# Ranking minibinder variants against a bacterial nucleotidyltransferase domain protein

A phenylalanine, the second of an adjacent pair, sits among the charged side chains of a helix near the target's C-terminus. The target is a bacterial polymerase beta nucleotidyltransferase domain-containing protein, and its designed partner is a helical minibinder of 76 residues.

Target sequence: MIRFKKIPEDIHQKIDLLTDLFTEDFNIIFAYLFGGLVRDKRKPLSDVDLGIYVKNIKGLNYLSLFSKISQILCTDEIDLVVLNSAPISLAGRSLQKRKILIDKDPFLRHKYESRILREFFDFTIKEKEILHRRYGIG

Starting binder sequence: MSLKERVKKAAEYGDPGEVIIILYSYALEKYGEEKADEKFEEGLEGILEAYDKNPSENADMTKESAAILYAVVMKQ

The two are predicted to dock like this:
Amino acid sequence: MIRFKKIPEDIHQKIDLLTDLFTEDFNIIFAYLFGGLVRDKRKPLSDVDLGIYVKNIKGLNYLSLFSKISQILCTDEIDLVVLNSAPISLAGRSLQKRKILIDKDPFLRHKYESRILREFFDFTIKEKEILHRRYGIG
Amino acid sequence: MSLKERVKKAAEYGDPGEVIIILYSYALEKYGEEKADEKFEEGLEGILEAYDKNPSENADMTKESAAILYAVVMKQ
């Protein structure tokens, strides 16, 4: 028996239902779908990769939000990322192909994305320079 | 496989780290570390400028960035 739970066949329709949930949550400023369901349309073993950017991180009840999302999506195969504090490697990859689910402040989102693009670029070059200096990997 | 084809393939797959690695490796070999870093800073500024002028809602950020970076690296 396969241990991985399959995500629902209608997962993309269910993801569209998240718009109401996110709209009603005043702490959520914008949210993405990213990863496998956007990039290469892998199904039914892909996690649902969601990113949220919030107004107040300390006020975020992560587990409560996860539970509400899981109920709407009818799966717990969800990776819910708080973009505000995500590692730069994850934040950078989330930008490359993402579907914007909700965006309440396009100006703030653009400022965030520009910052992540710069940070991700610098991070990737620094890693390459370290590997080159230490191991001679070109 | 040509450099251009390797970059296009990485960009189509949606792997921005691979795009950066391919082009930075080329620039290091061709120009040396100092000039490669200058090229990449120029590329990043171009990417940010293009984003600011025409923010991509659903555009393929990897392909757009790859095209800009490739042009900067291949310039002189």

Every structure here is predicted, and every binding outcome is inferred from those predictions rather than measured. Each candidate is made from the parent, the best design so far, and compared with it. Mutations always refer to the binder.

## S25H

Binder S25 lies in helix 2. The starting design has no reliable placement on the target, so the serine's contacts are unknown. Histidine here ranks worse. This candidate cannot be placed reliably either, which leaves the loss unexplained.

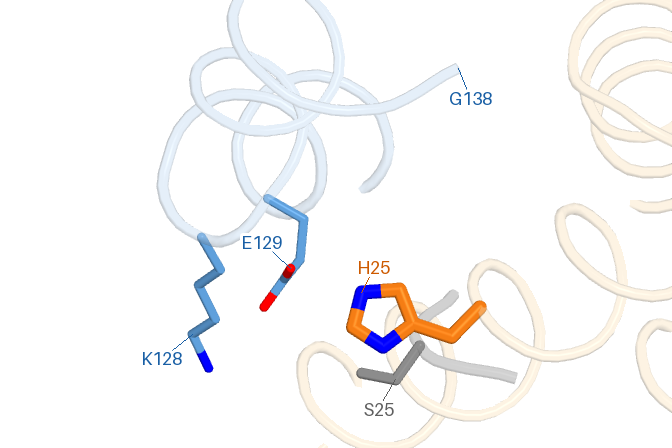
S25H, with the old side chain in gray, the new one in orange and target K128, E129 and G138 in blue. Here and below, any dashes link polar atoms that lie close in one sampled model; a bond that most other predictions lack is treated as absent in the text.

## S25K/L44Y

The same serine becomes lysine, while L44 in helix 3, also without known contacts, becomes tyrosine. The pair is predicted to impair binding. The binding geometry stays uncertain, and neither mutation can be blamed individually.

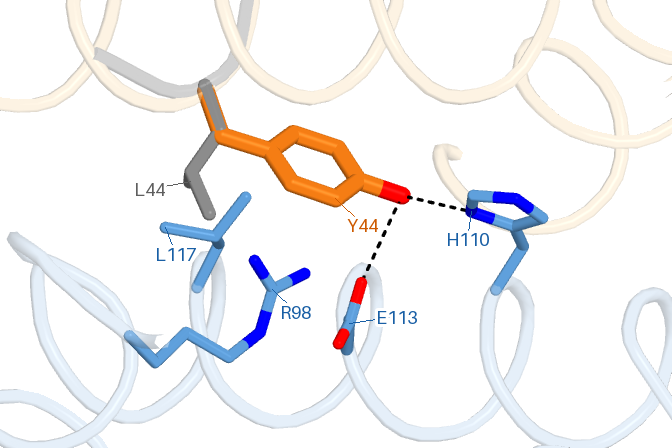
L44Y near target R98, H110, E113 and L117, with the old binder laid onto the new pose.

## L44K/M61F

Lysine replaces L44, and phenylalanine replaces M61 in helix 4, whose partners are likewise unknown. The combination is predicted to be harmless, ranking about level with the parent, which is kept. No dependable pose emerges. From this pair alone, two neutral mutations cannot be told from two that offset each other.

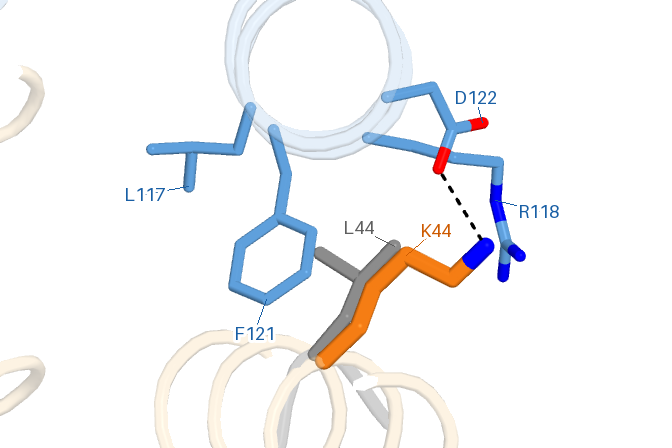
L44K with target L117, R118, F121 and D122.

## G14A

Binder G14, a loop residue with no assigned contacts, gains a methyl group. The result is a predicted loss, and the pose remains unresolved. Glycine allows backbone angles that other residues adopt poorly, so alanine may strain the loop.

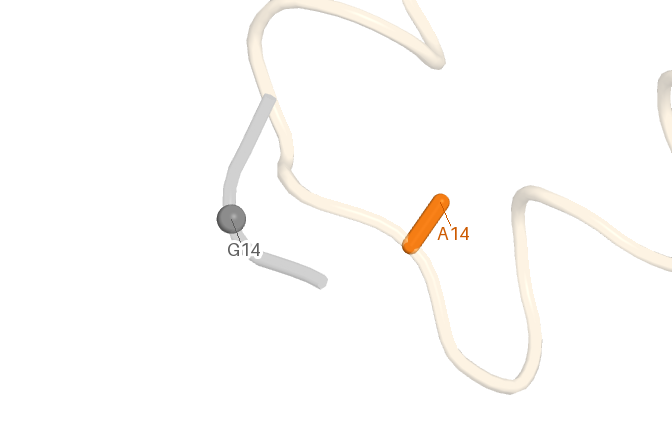
G14A, with the old binder overlaid on the new pose and no target residue near enough to draw.

## F40R/L44F

In helix 3 of the still unplaced parent, F40 becomes arginine and L44 becomes phenylalanine. This candidate is predicted to bind worse. Charging one hydrophobic position and enlarging another could each be costly, but there are no trustworthy contacts to settle the cause.

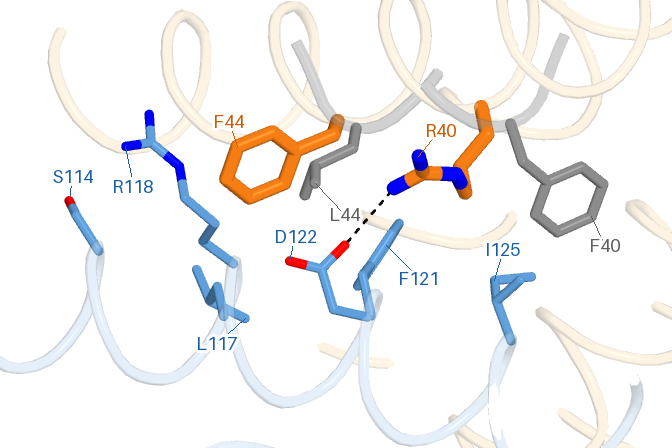
F40R and L44F with target S114, L117, R118, F121, D122 and I125.

## G14W

The loop glycine now becomes tryptophan, the largest residue. The mutation is predicted to be harmful, and the complex stays ill defined. Since both a small and a large side chain rank below glycine, backbone freedom may matter more here than size.

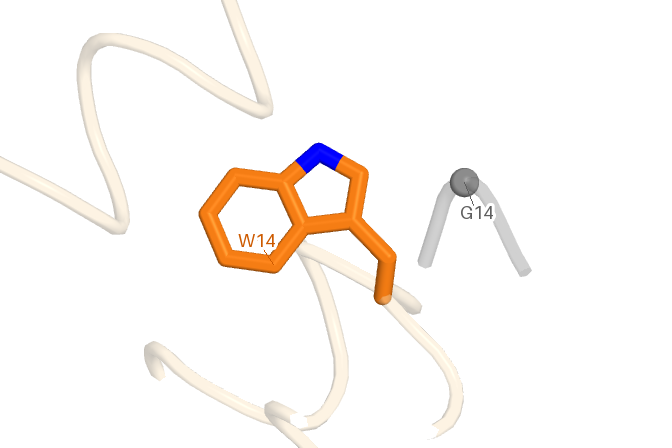
G14W, with the old binder superposed on the new pose and no target residue within drawing range.

## E41D

Binder E41 in helix 3, with no established partner, keeps its negative charge but is shortened by a methylene group. The candidate ranks worse. No reliable interface explains this, although aspartate's lower helix propensity could contribute.

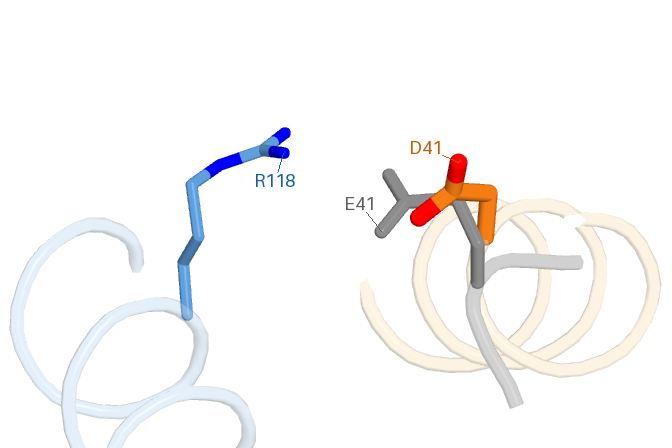
E41D beside target R118.

## M61F

The helix 4 mutation now appears alone, exchanging flexible methionine for a rigid aromatic side chain. Predicted binding is essentially unchanged, and the starting design remains the parent. The model does place this candidate, with F61 just grazing target L95. Such marginal contact probably adds little.

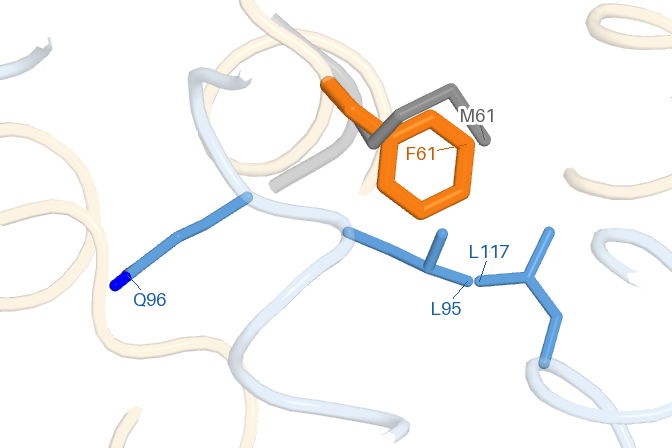
M61F with target L95, Q96 and L117.

## L44K

Lysine at position 44 also appears alone, replacing a leucine whose contacts are undefined. It is predicted to improve binding, and this candidate becomes the parent.

Binder K44 lies against target F121 and forms a salt bridge with target D122, despite the nearby positive charge of target R118. Lysine's hydrocarbon stem can cover a ring while its tip pairs with an acid, which may help settle the pose. The same mutation brings no gain alongside M61F, so its effect appears to depend on the rest of the sequence.

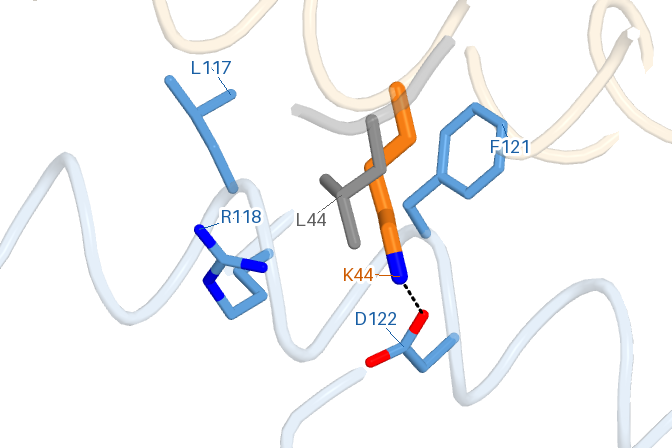
L44K among target L117, R118, F121 and D122.

## Y51R

Binder Y51, in helix 3, hydrogen bonds to target E113 and rests against target E113, S114 and L117. Substituting arginine produces a large predicted loss, and the binder no longer has a dependable pose. Arginine could in principle pair with the glutamate, but it apparently cannot replace a flat ring that combines packing with a well-positioned hydroxyl.

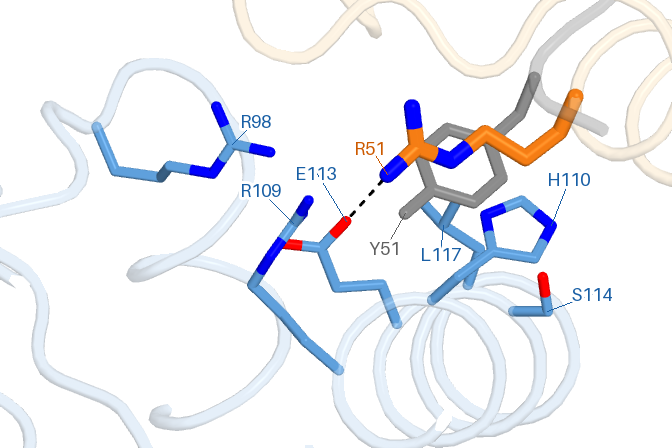
Y51R with target R98, R109, H110, E113, S114 and L117.

## P16L

Binder P16, in helix 2, contacts target Q96 and F120. With leucine in its place the candidate ranks far better, and P16L joins L44K in the parent.

L16 keeps both contacts and adds a backbone hydrogen bond to target Q96. Nearby, binder Y13 and G14 gain backbone hydrogen bonds to target R39, and Y13 also packs against that arginine. Proline has no amide hydrogen to donate, so leucine plausibly supplies a donor and lets the preceding loop settle against the target while preserving nonpolar contact.

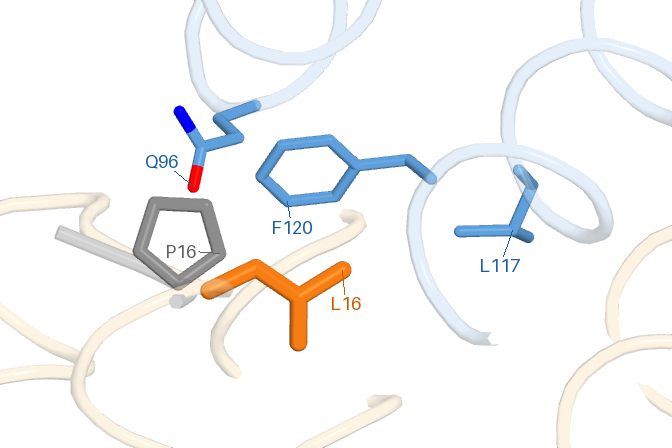
P16L with target Q96, L117 and F120.

## K44L/A59F

Binder K44, which touches target F121 and pairs with D122 close to R118, reverts to leucine. Loop residue A59, in glancing contact with target R98, becomes phenylalanine. Together the mutations are predicted to be helpful, and both are carried forward.

L44 nestles against target L117, R118 and F121, giving up both the salt bridge and the like-charge encounter, while F59 still only brushes target R98. Elsewhere, binder I20 reaches target F120, binder L48 meets target S114, and binder Y51 hydrogen bonds to target R109. Binder E41 is no longer near the like charge of target D122. Also gone are binder G17's backbone hydrogen bond to target Q96 and binder I20's contact with target I125.

Leucine may suit position 44 once L16 helps hold the pose, even though lysine ranks better in the starting background. Neither mutation is isolated in this parent, however, so the gain belongs to the pair.

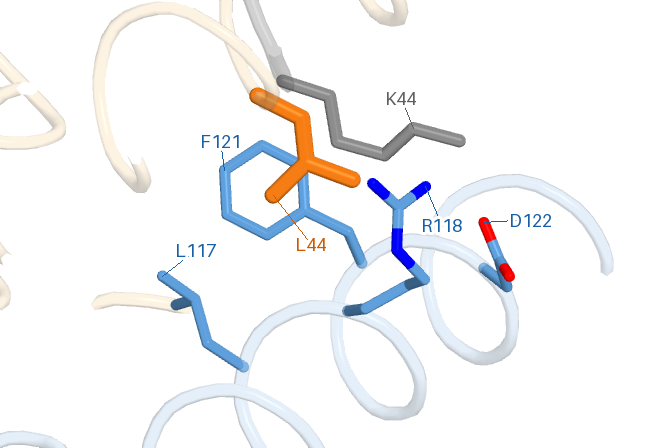
K44L with target L117, R118, F121 and D122.

## I20R

Binder I20, in helix 2, sits against target F120, F121 and T124. The arginine variant is predicted to bind far worse. It adopts a different pose, in which R20 hydrogen bonds to target H110 and S114, packs against S114 and forms a salt bridge with target E113. The aromatic patch probably accommodates a charge poorly, and attractive contacts in a new pose need not repay the loss of the old one.

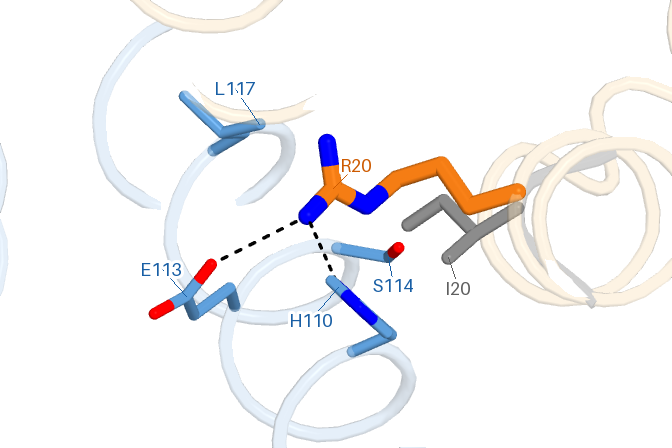
I20R near target H110, E113, S114 and L117, with the old binder laid onto the new pose.

## I47M

Binder I47, in helix 3, touches target L117 and F121. Methionine here is predicted to impair binding. M47 reaches the same residues, and binder Y51 gains packing with target E113, but binder L44 loses touch with target L117. The branched, less flexible isoleucine may be better at keeping this hydrophobic cluster organized.

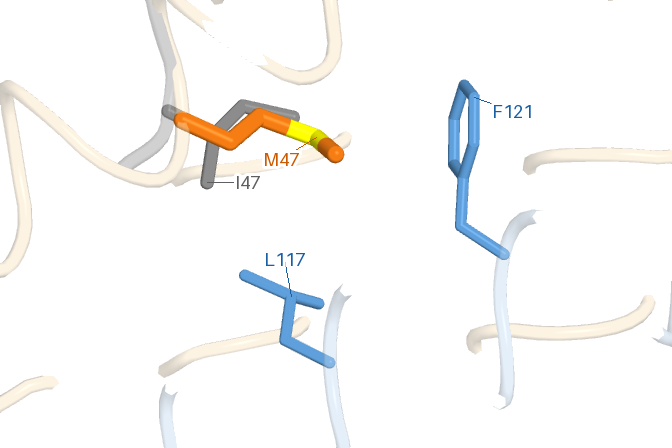
I47M with target L117 and F121.

## I20T

The isoleucine contacting target F120, F121 and T124 now becomes threonine, also branched but smaller and polar. This is a predicted loss. T20 retains only target T124, and binder F40 loses contact with target F121. The salt bridge from binder E33 to target R133 disappears, as does the like-charge approach of binder D37 to target E129. Taken with I20R, the result suggests that position 20 needs enough nonpolar bulk to reach both rings.

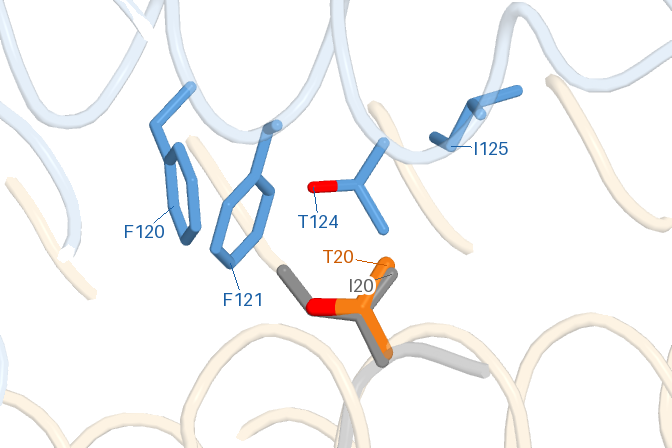
I20T with target F120, F121, T124 and I125.

## E33L

Binder E33, in helix 3, forms a salt bridge with target R133 but also lies near the negative charge of target E129. Changing it to leucine ranks worse. L33 leans on target E129, with both the repulsion and the salt bridge removed. The ion pair seems to be worth more than the relief and new packing combined.

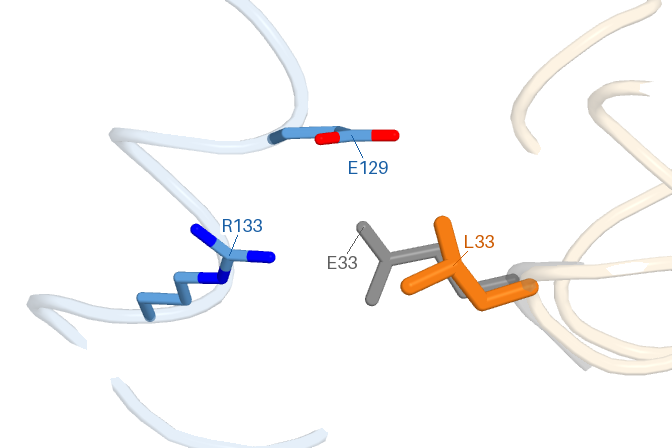
E33L with target E129 and R133.

## P16L/A59F and what the target wants

The best design comes from the K44L/A59F candidate. Because position 44 has returned to leucine, it differs from the start only by P16L/A59F. It ranks far better than the start and has a confidently predicted interface.

Final binder sequence: MSLKERVKKAAEYGDLGEVIIILYSYALEKYGEEKADEKFEEGLEGILEAYDKNPSENFDMTKESAAILYAVVMKQ

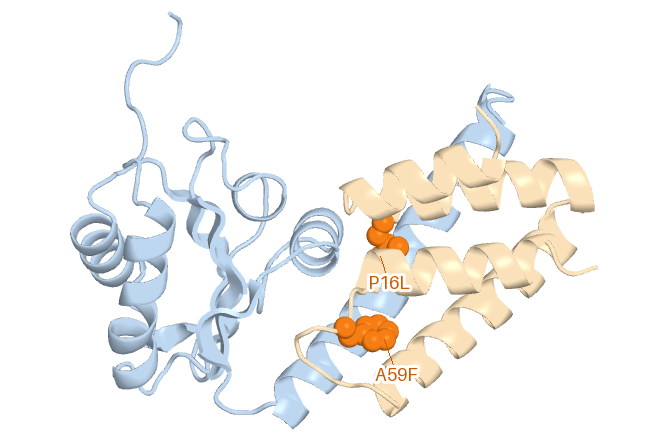
The whole final complex, with the target in pale blue, the binder in pale orange and side chains that differ from the start as orange spheres.

The predictions favor a nonpolar binder face over target L117, F120 and F121. Binder I20, F40, L44, I47 and L69 converge on target F121, while binder L16 and I20 cover target F120. Isoleucine is preferred to the alternatives tried at positions 20 and 47. Position 16 favors leucine, probably for a backbone free to hydrogen bond with target Q96. Position 44 can reach target F121 with either leucine or lysine, and the choice appears to depend on context. The separate value of binder F59 remains unknown.

Around this core, the models favor specific polar partners: tyrosine at binder position 51 for target R109 and E113, glutamate at 33 for target R133, and the backbone of binder Y13 and G14 for target R39. They disfavor proline at 16, arginine or threonine at 20, methionine at 47, arginine at 51 and leucine at 33. With less structural support, they also argue for keeping binder G14, S25 and E41.